# Side-chain swaps in a minibinder for a Bacillota cAMP-binding domain

The target was a cAMP-binding domain from Bacillota, of the kind found in CRP or in regulatory subunits of cAMP-dependent protein kinases.

Target sequence: MKNLGKLQRKQLFSQLPVPIVTKYLSHCLSKKYKKKAEIFGPEEHSEYIYLVVSGRIRVYLRYPNGKEFTLTLLDAGDTYSGHTRAFGQAIVDSEILFIPVETFRNLLMEVPSFAMTVIGVLGDSLKNSINTIESLVFKEVNKRLYQFIYSLALSSDRQELHSFQVNIGLTHQQIATIVGSTRQTVNTFFNNLQKEGVLILGKDKIIIQKFDIIMERAKDDDE

Starting binder sequence: EIEELLIKLRDFQDDFIRFFSGFNPDADEERTERFAEKLEEIIEEIDEAIEDSDDGDDDDDDDDEFKESLKQLKIDLRILFKLVKRLL

Co-folded model of the target and the binder:
Amino acid sequence: MKNLGKLQRKQLFSQLPVPIVTKYLSHCLSKKYKKKAEIFGPEEHSEYIYLVVSGRIRVYLRYPNGKEFTLTLLDAGDTYSGHTRAFGQAIVDSEILFIPVETFRNLLMEVPSFAMTVIGVLGDSLKNSINTIESLVFKEVNKRLYQFIYSLALSSDRQELHSFQVNIGLTHQQIATIVGSTRQTVNTFFNNLQKEGVLILGKDKIIIQKFDIIMERAKDDDE
Amino acid sequence: EIEELLIKLRDFQDDFIRFFSGFNPDADEERTERFAEKLEEIIEEIDEAIEDSDDGDDDDDDDDEFKESLKQLKIDLRILFKLVKRLL
Repeated sequence: MKNLGKLQRKQLFSQLPVPIVTKYLSHCLSKKYKKKAEIFGPEEHSEYIYLVVSGRIRVYLRYPNGKEFTLTLLDAGDTYSGHTRAFGQAIVDSEILFIPVETFRNLLMEVPSFAMTVIGVLGDSLKNSINTIESLVFKEVNKRLYQFIYSLALSSDRQELHSFQVNIGLTHQQIATIVGSTRQTVNTFFNNLQKEGVLILGKDKIIIQKFDIIMERAKDDDE
Repeated sequence: EIEELLIKLRDFQDDFIRFFSGFNPDADEERTERFAEKLEEIIEEIDEAIEDSDDGDDDDDDDDEFKESLKQLKIDLRILFKLVKRLL
């Protein structure tokens, strides 16, 4: 199972019977956002839970000097309830469902099995949060870049065994904010992999030539 | 201090895995109570770590990133705590 976290996050509402989903979610506001559009900013109080219907959202911090730090990425099926200083931005065309917090509470009260589903999803979110904290303290930038590429490859429907295209949709500067590095380091990383024949760089995409090498280099040594 | 918190977070992650594995809410009241206590403890540890990072003399962006990452984790843990308490 190569995309376990994403798969489990997609299950938050997908396992509920259609009549229940219709009862609680059919009246919620849905909005489409183009790539680079901001979805939310810092809020002291949020009355909504954001559900990603499609696309991908970057949740990040923005500093006065213009530096950014990505806290997490949200894929289709993921939810977010921001009560921090974070911003949310679509990194591909995306659709977001705005679920009032009270609607979510009512669903939890009326469907006890939904609580168990939410607990399972939170377990995966906790694992990802702890991994992010660990990466801030101990992981090398190059390993984080390999893990980033590996994650993107898994999110795409891979059609070929070890040579296939991945649409990144991000600049090297944006990738640098995701992995906690500089644009120069990211440039050097990709150029070295192209020189090695592991991938070929395109304008907004990469062509992975040796996926097994990326997979091996993304692994933690103890796993 | 920071490494000690990471150890506690990994221990808690193991506690969650044990709690959720094969869990039956109708039969596992003691297991649920024990996990709720561990949840309360780890939330307090995170709160202490957040307070310590507010120490004032460092204008370091890395401290802000660590602090906000802890706040995101705390939000999830508080939701989890409320859900676990409802099982009791």

Every structure and binding outcome described here was computed, not measured.

## Step 1: I17D

Compared with the starting design, I17D was predicted to enhance affinity greatly. I17, on the binder's first helix, had made no steady contact with the target, whereas D17 formed a salt bridge with target K127. The gain probably came from giving that lysine an oppositely charged partner, although contacts also shifted elsewhere, and binder D61 lost its salt bridge with target K67. This variant became the working design.

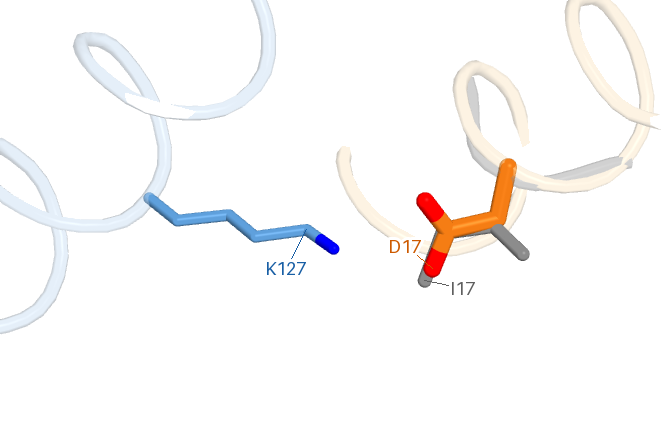
I17D beside target K127, with the old binder laid onto the new pose, the old side chain in gray, the new one in orange and the target in blue. The close-ups each come from a single predicted structure, whose polar contacts are dashed; the text follows the consensus of the predictions, so the two can differ.

## Step 2: D63E + I79A

For D63E + I79A, the predicted binding verdict was neutral. Both swaps lay on the binder's third helix, where neither acidic residue at position 63 engaged the target steadily. I79 had rested against target L122, which the smaller alanine only grazed. The tolerance suggested that this hydrophobic contact was not essential. The working design stayed as it was.

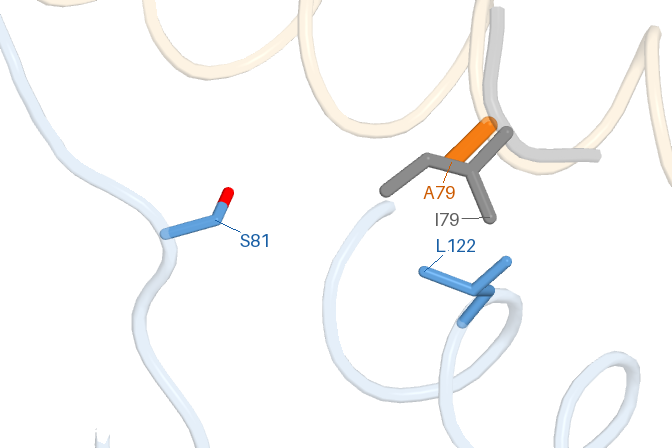
I79A with target S81 and L122.

## Step 3: E65N

Once E65N was introduced, the modelled interaction strengthened. On the third helix, E65 had hydrogen-bonded to target Y63 and lain against target F69 and L136. N65 kept these interactions, settled against Y63 and added a hydrogen bond to it through the binder's backbone. A shorter, uncharged polar side chain may have fitted more closely into this largely aromatic patch. The swap was carried forward.

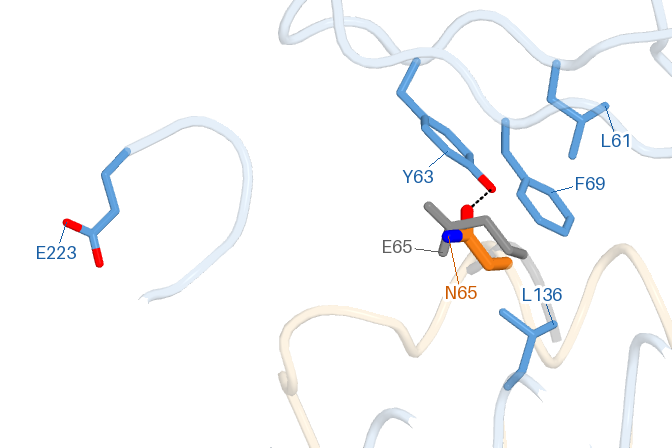
E65N with target L61, Y63, F69, L136 and E223.

## Step 4: D62P

As far as predicted binding went, D62P was neutral. D62, on the third helix, had sat near the like charge of target E140, while proline only brushed target Y63. Removing a possible repulsion brought no clear benefit, perhaps because charges exposed to water are well screened. The swap was not kept.

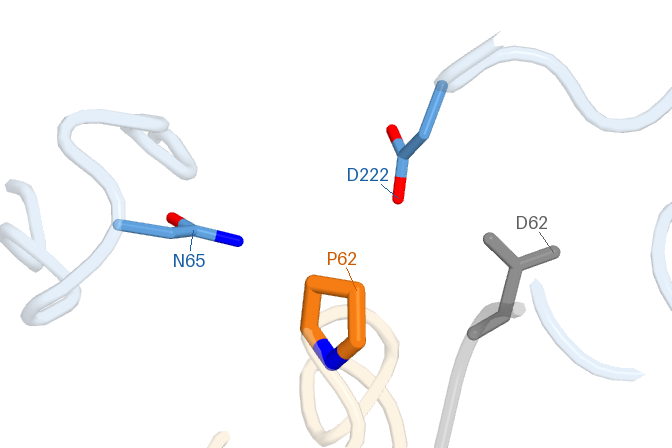
D62P with target N65 and D222, the old binder laid onto the new pose.

## Step 5: D64K

With D64K, predicted binding stayed put. Aspartate and lysine at this third-helix position both leaned on target Y63, and no contacts changed elsewhere. Indifference to a charge reversal suggested that the contact depended little on the tip of the side chain. The working design retained D64.

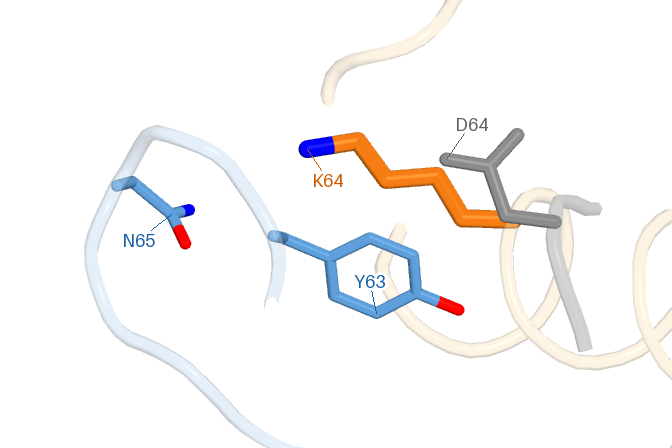
D64K with target Y63 and N65.

## Step 6: Q13E + L73F

The calculations indicated that Q13E + L73F favored complex formation. On the first helix, E13 lay against target K127 as Q13 had, adding a complementary charge but no salt bridge. On the third, L73 had touched target I130 and I133, and F73 extended that contact to L126 and S129 of the same target helix.

Fuller coverage of this hydrophobic surface was a plausible explanation, but neither swap was tested alone, so the credit could not be divided. Both entered the working design.

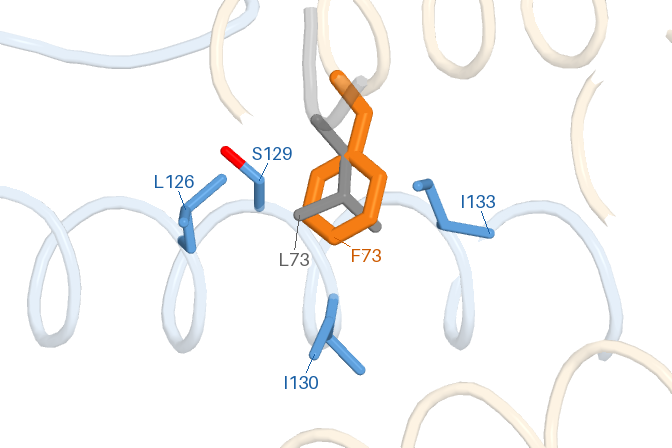
L73F with target L126, S129, I130 and I133.

## Step 7: I75Y

Relative to the working design, I75Y was predicted to reduce affinity. I75, on the third helix, had contacted H83 and R85 in a target loop, whereas tyrosine reached only H83. Binder K71 and Q72 also lost their contacts with R85. The larger ring may have disturbed how the helix sat against this loop, and the swap was discarded.

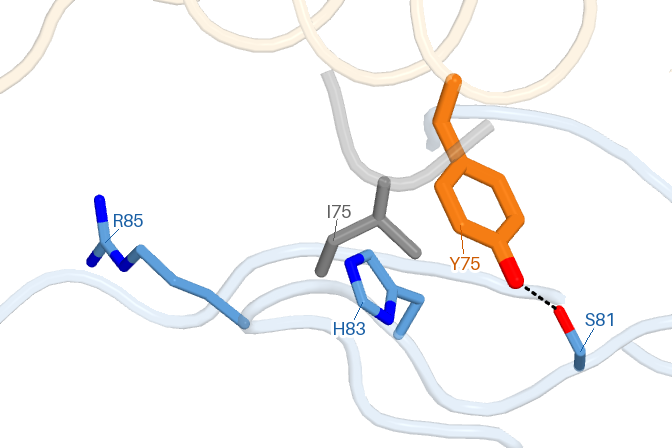
I75Y with target S81, H83 and R85.

## Step 8: L6V + F16Y

The computed verdict on L6V + F16Y, both on the first helix, was neutral. L6 had touched target E134, and V6 also met target V137 and F138. F16 had lain against target I119 and G123, while Y16 hydrogen-bonded to the backbone of I119 and rested on G123 and K127. A longer list of contacts did not amount to a better design, and neither swap was retained.

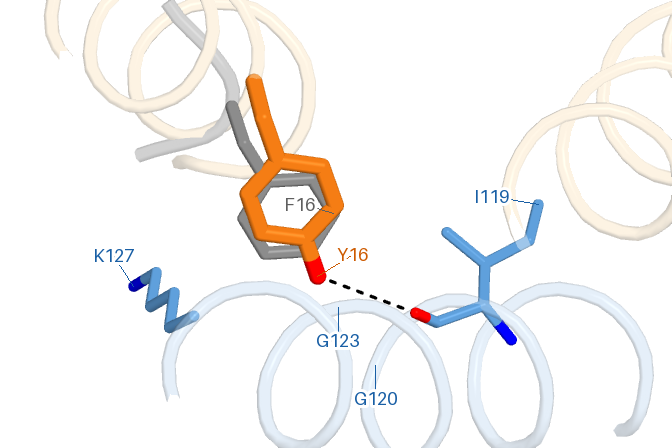
F16Y with target I119, G120, G123 and K127.

## Step 9: N65M

After N65M, the modelled interaction weakened. Methionine still lay against target Y63, F69 and L136, but the hydrogen bonding to Y63 disappeared, including that from the binder's backbone. Together with step 3, this suggested that the site rewarded a compact polar residue, and that hydrophobic contact alone was a poor substitute. N65 remained.

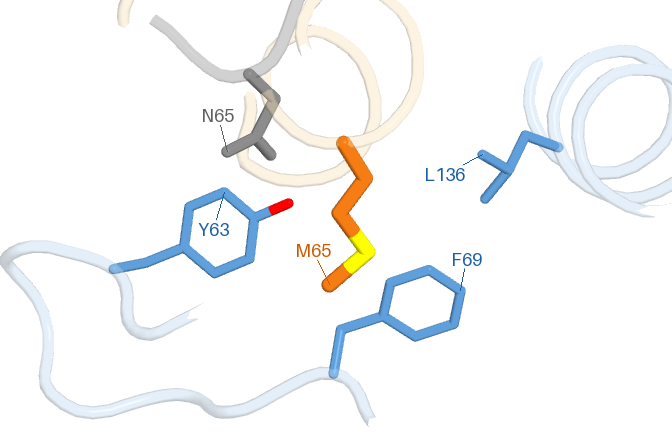
N65M with target Y63, F69 and L136.

## Step 10: R18D

For predicted binding, R18D was neutral. Although position 18 adjoined the salt-bridging binder residue D17, neither arginine nor aspartate there made steady contact with the target. A helix turns about 100 degrees per residue, so neighbors in sequence can face very different surroundings. The swap was not adopted.

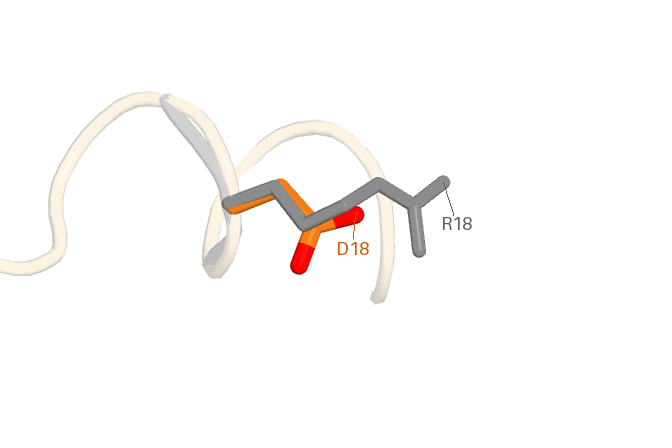
R18D, with the old binder laid onto the new pose and no target residue close enough to be drawn.

## Step 11: D11K + Q72K

With D11K + Q72K, predicted binding went down. Position 11, on the first helix, made no steady target contact before or after. On the third helix, Q72 had hydrogen-bonded to target T84 and the backbone of target R85. K72 instead bonded to target S129 and touched target T72 and T84, while binder K71 and I75 lost contact with R85.

An extra positive charge near that arginine may have been unwelcome, though a contribution from D11K could not be excluded. Both swaps were dropped.

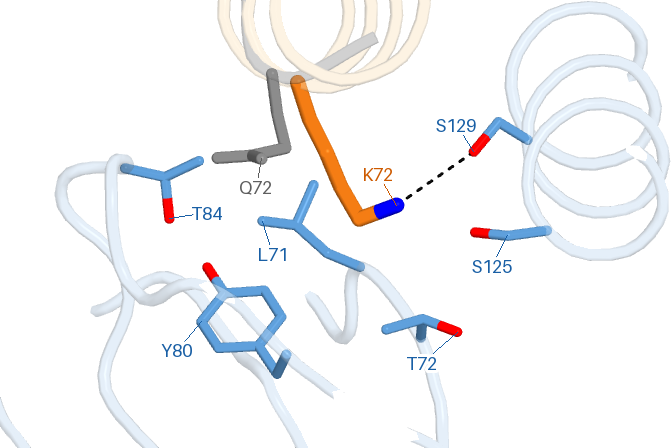
Q72K with target L71, T72, Y80, T84, S125 and S129, the old binder laid onto the new pose.

## Step 12: F16Y

The calculations indicated that F16Y alone was neutral toward complex formation. As in step 8, tyrosine exchanged phenylalanine's nonpolar contact with target I119 for a hydrogen bond to its backbone, stayed against target G123 and reached target K127. The new bond may only have repaid the lost contact and the cost of taking a hydroxyl out of water. F16 was retained.

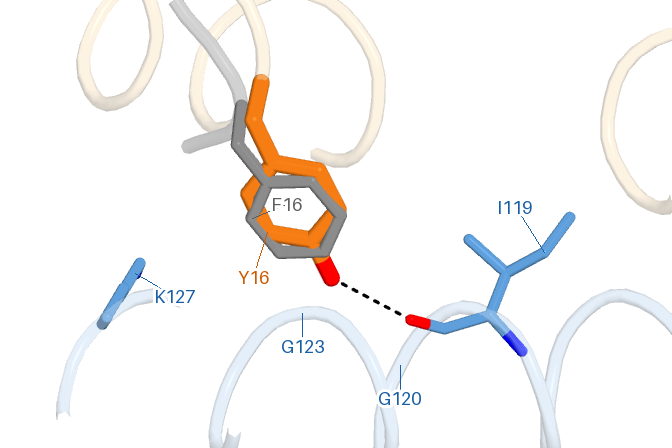
F16Y on its own, with target I119, G120, G123 and K127.

## Step 13: E68V

E68V was predicted to reduce affinity sharply from that of the working design. E68, on the third helix, had lain along target L61 and Y63 and formed a salt bridge with target R85. Valine kept only the L61 contact, and binder K71 and Q72 lost contacts with R85 and T84, respectively. Glutamate's reach and charge probably anchored this target loop in a way that a short, nonpolar side chain could not. The swap was rejected.

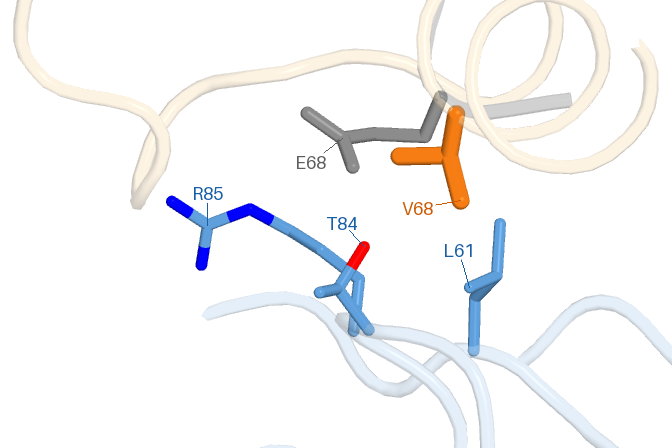
E68V with target L61, T84 and R85, the old binder laid onto the new pose.

## Step 14: S69Y + Q72E

For S69Y + Q72E, both on the third helix, the predicted verdict was neutral. S69 had only skimmed the target, whereas Y69 pressed against target F69, L71, S129, T132, I133 and L136. E72 traded glutamine's hydrogen bonds for a salt bridge with target R85. Meanwhile, binder N65, F66 and I75 lost contact with target L136, I133 and R85, respectively, so the gains may have been offset. The working design was unchanged.

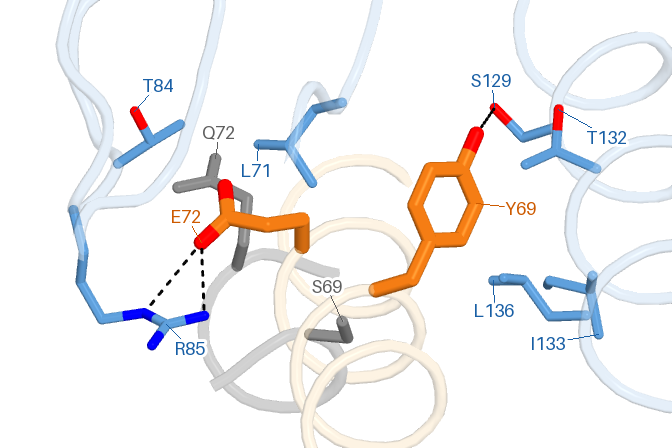
S69Y + Q72E with target L71, T84, R85, S129, T132, I133 and L136.

## Step 15: L9Y + F23Y

Once L9Y + F23Y was introduced, the modelled interaction weakened greatly. L9, on the first helix, had contacted target I130 and I133, but Y9 kept only I130, which binder R10 no longer touched. In a binder loop, Y23 met target M116 just as F23 had. A bulky, partly polar ring may have fitted poorly beside the isoleucines, but the loss could not be assigned to either swap. Neither was kept.

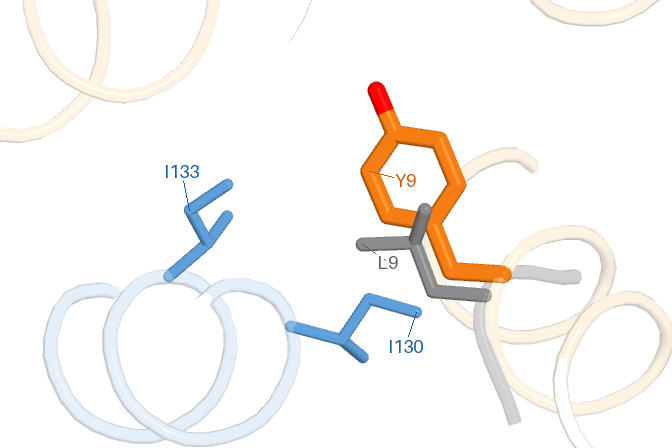
L9Y with target I130 and I133.

## Step 16: F73W

In terms of predicted binding, F73W was strongly detrimental. Tryptophan touched the same target residues as phenylalanine, L126, S129, I130 and I133, so its direct contacts did not explain the result. However, binder K71 lost contact with target R85, and binder Q72 switched its hydrogen bond from target T84 to Y80. The larger ring may have exceeded the available space and shifted the helix. F73 stayed.

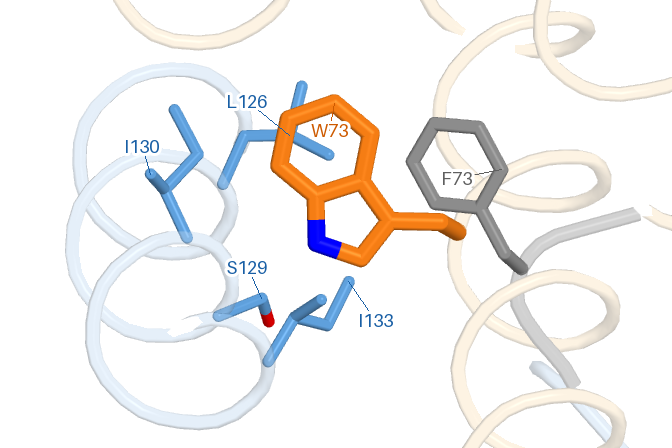
F73W with target L126, S129, I130 and I133.

## Step 17: D17K + N65P

With D17K + N65P, predicted binding fell steeply. K17 lost the salt bridge to target K127 and made no steady contact in its place. P65 lay against target L61, Y63, F69 and L136 but lost the hydrogen bonding to Y63, as proline has neither a backbone NH nor a polar side chain. Each swap removed an interaction associated with an earlier gain, though their shares of the loss were unknown. Both were discarded.

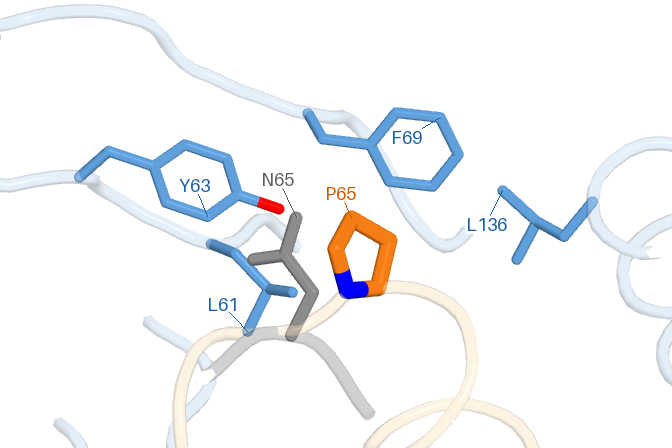
N65P with target L61, Y63, F69 and L136.

## Step 18: Q72I

The calculations indicated that Q72I was neutral toward complex formation. Isoleucine gave up glutamine's hydrogen bonds to target T84 and R85 but rested against R85, and binder D76 gained contact with target L122 and L126. Those hydrogen bonds therefore seemed replaceable, which made their loss alone an unlikely explanation for step 11. The swap was not carried forward.

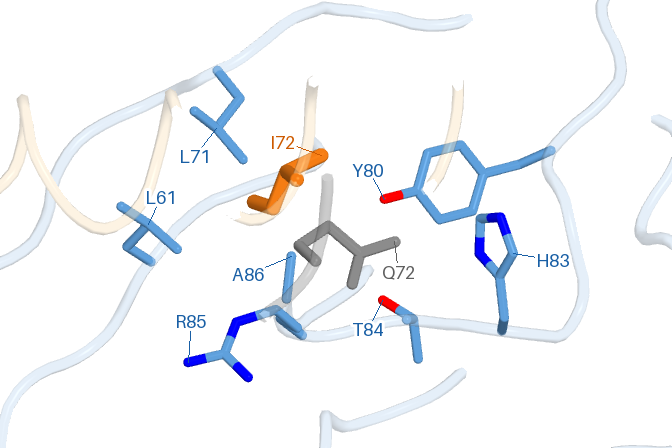
Q72I with target L61, L71, Y80, H83, T84, R85 and A86.

## The final design

The best design was the one reached in step 6, carrying Q13E + I17D + E65N + L73F. It was predicted to bind far better than the starting design, and its interface was modelled with confidence.

Final binder sequence: EIEELLIKLRDFEDDFDRFFSGFNPDADEERTERFAEKLEEIIEEIDEAIEDSDDGDDDDDDDDNFKESLKQFKIDLRILFKLVKRLL

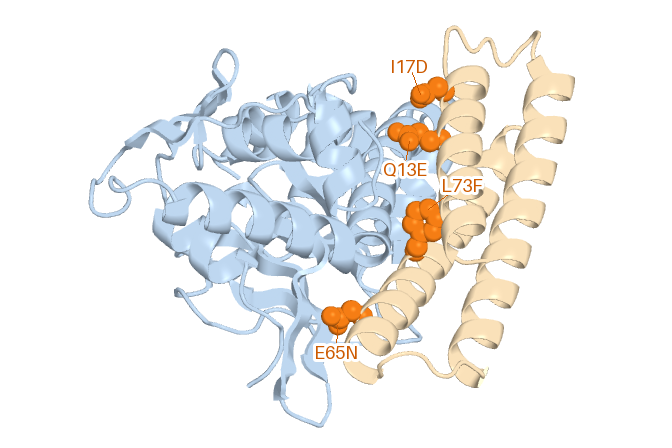
The whole final complex, with the target in pale blue, the binder in pale orange and the side chains that differ from the start as orange spheres.

## What this target wants from a binder

The predictions favored a well-fitted hydrophobic face along the target helix running from M116 to V137. Binder L9 and F73 covered target I130 and I133, while binder F16, F20, L80, L83 and L87 gathered around target I119. Of these, F20 and the latter leucines were never varied. Size appeared to matter: phenylalanine at binder position 73 was part of an improvement, whereas tryptophan was strongly disfavored.

Around that face, the predictions favored specific polar partners: aspartate at binder position 17 for target K127, glutamate at 68 for target R85, and asparagine at 65 for hydrogen bonding to target Y63. Binder positions 18 and 64 tolerated charge reversal, 62 accepted proline, 16 accepted tyrosine and 72 accepted isoleucine, all without predicted gain.

The changes to avoid, by these predictions, were nonpolar replacements at binder positions 65 and 68 and larger rings at 73 and 75. Lysine at 11, 17 or 72 and tyrosine at 9 or 23 also warranted caution, although each was tested only as part of a pair.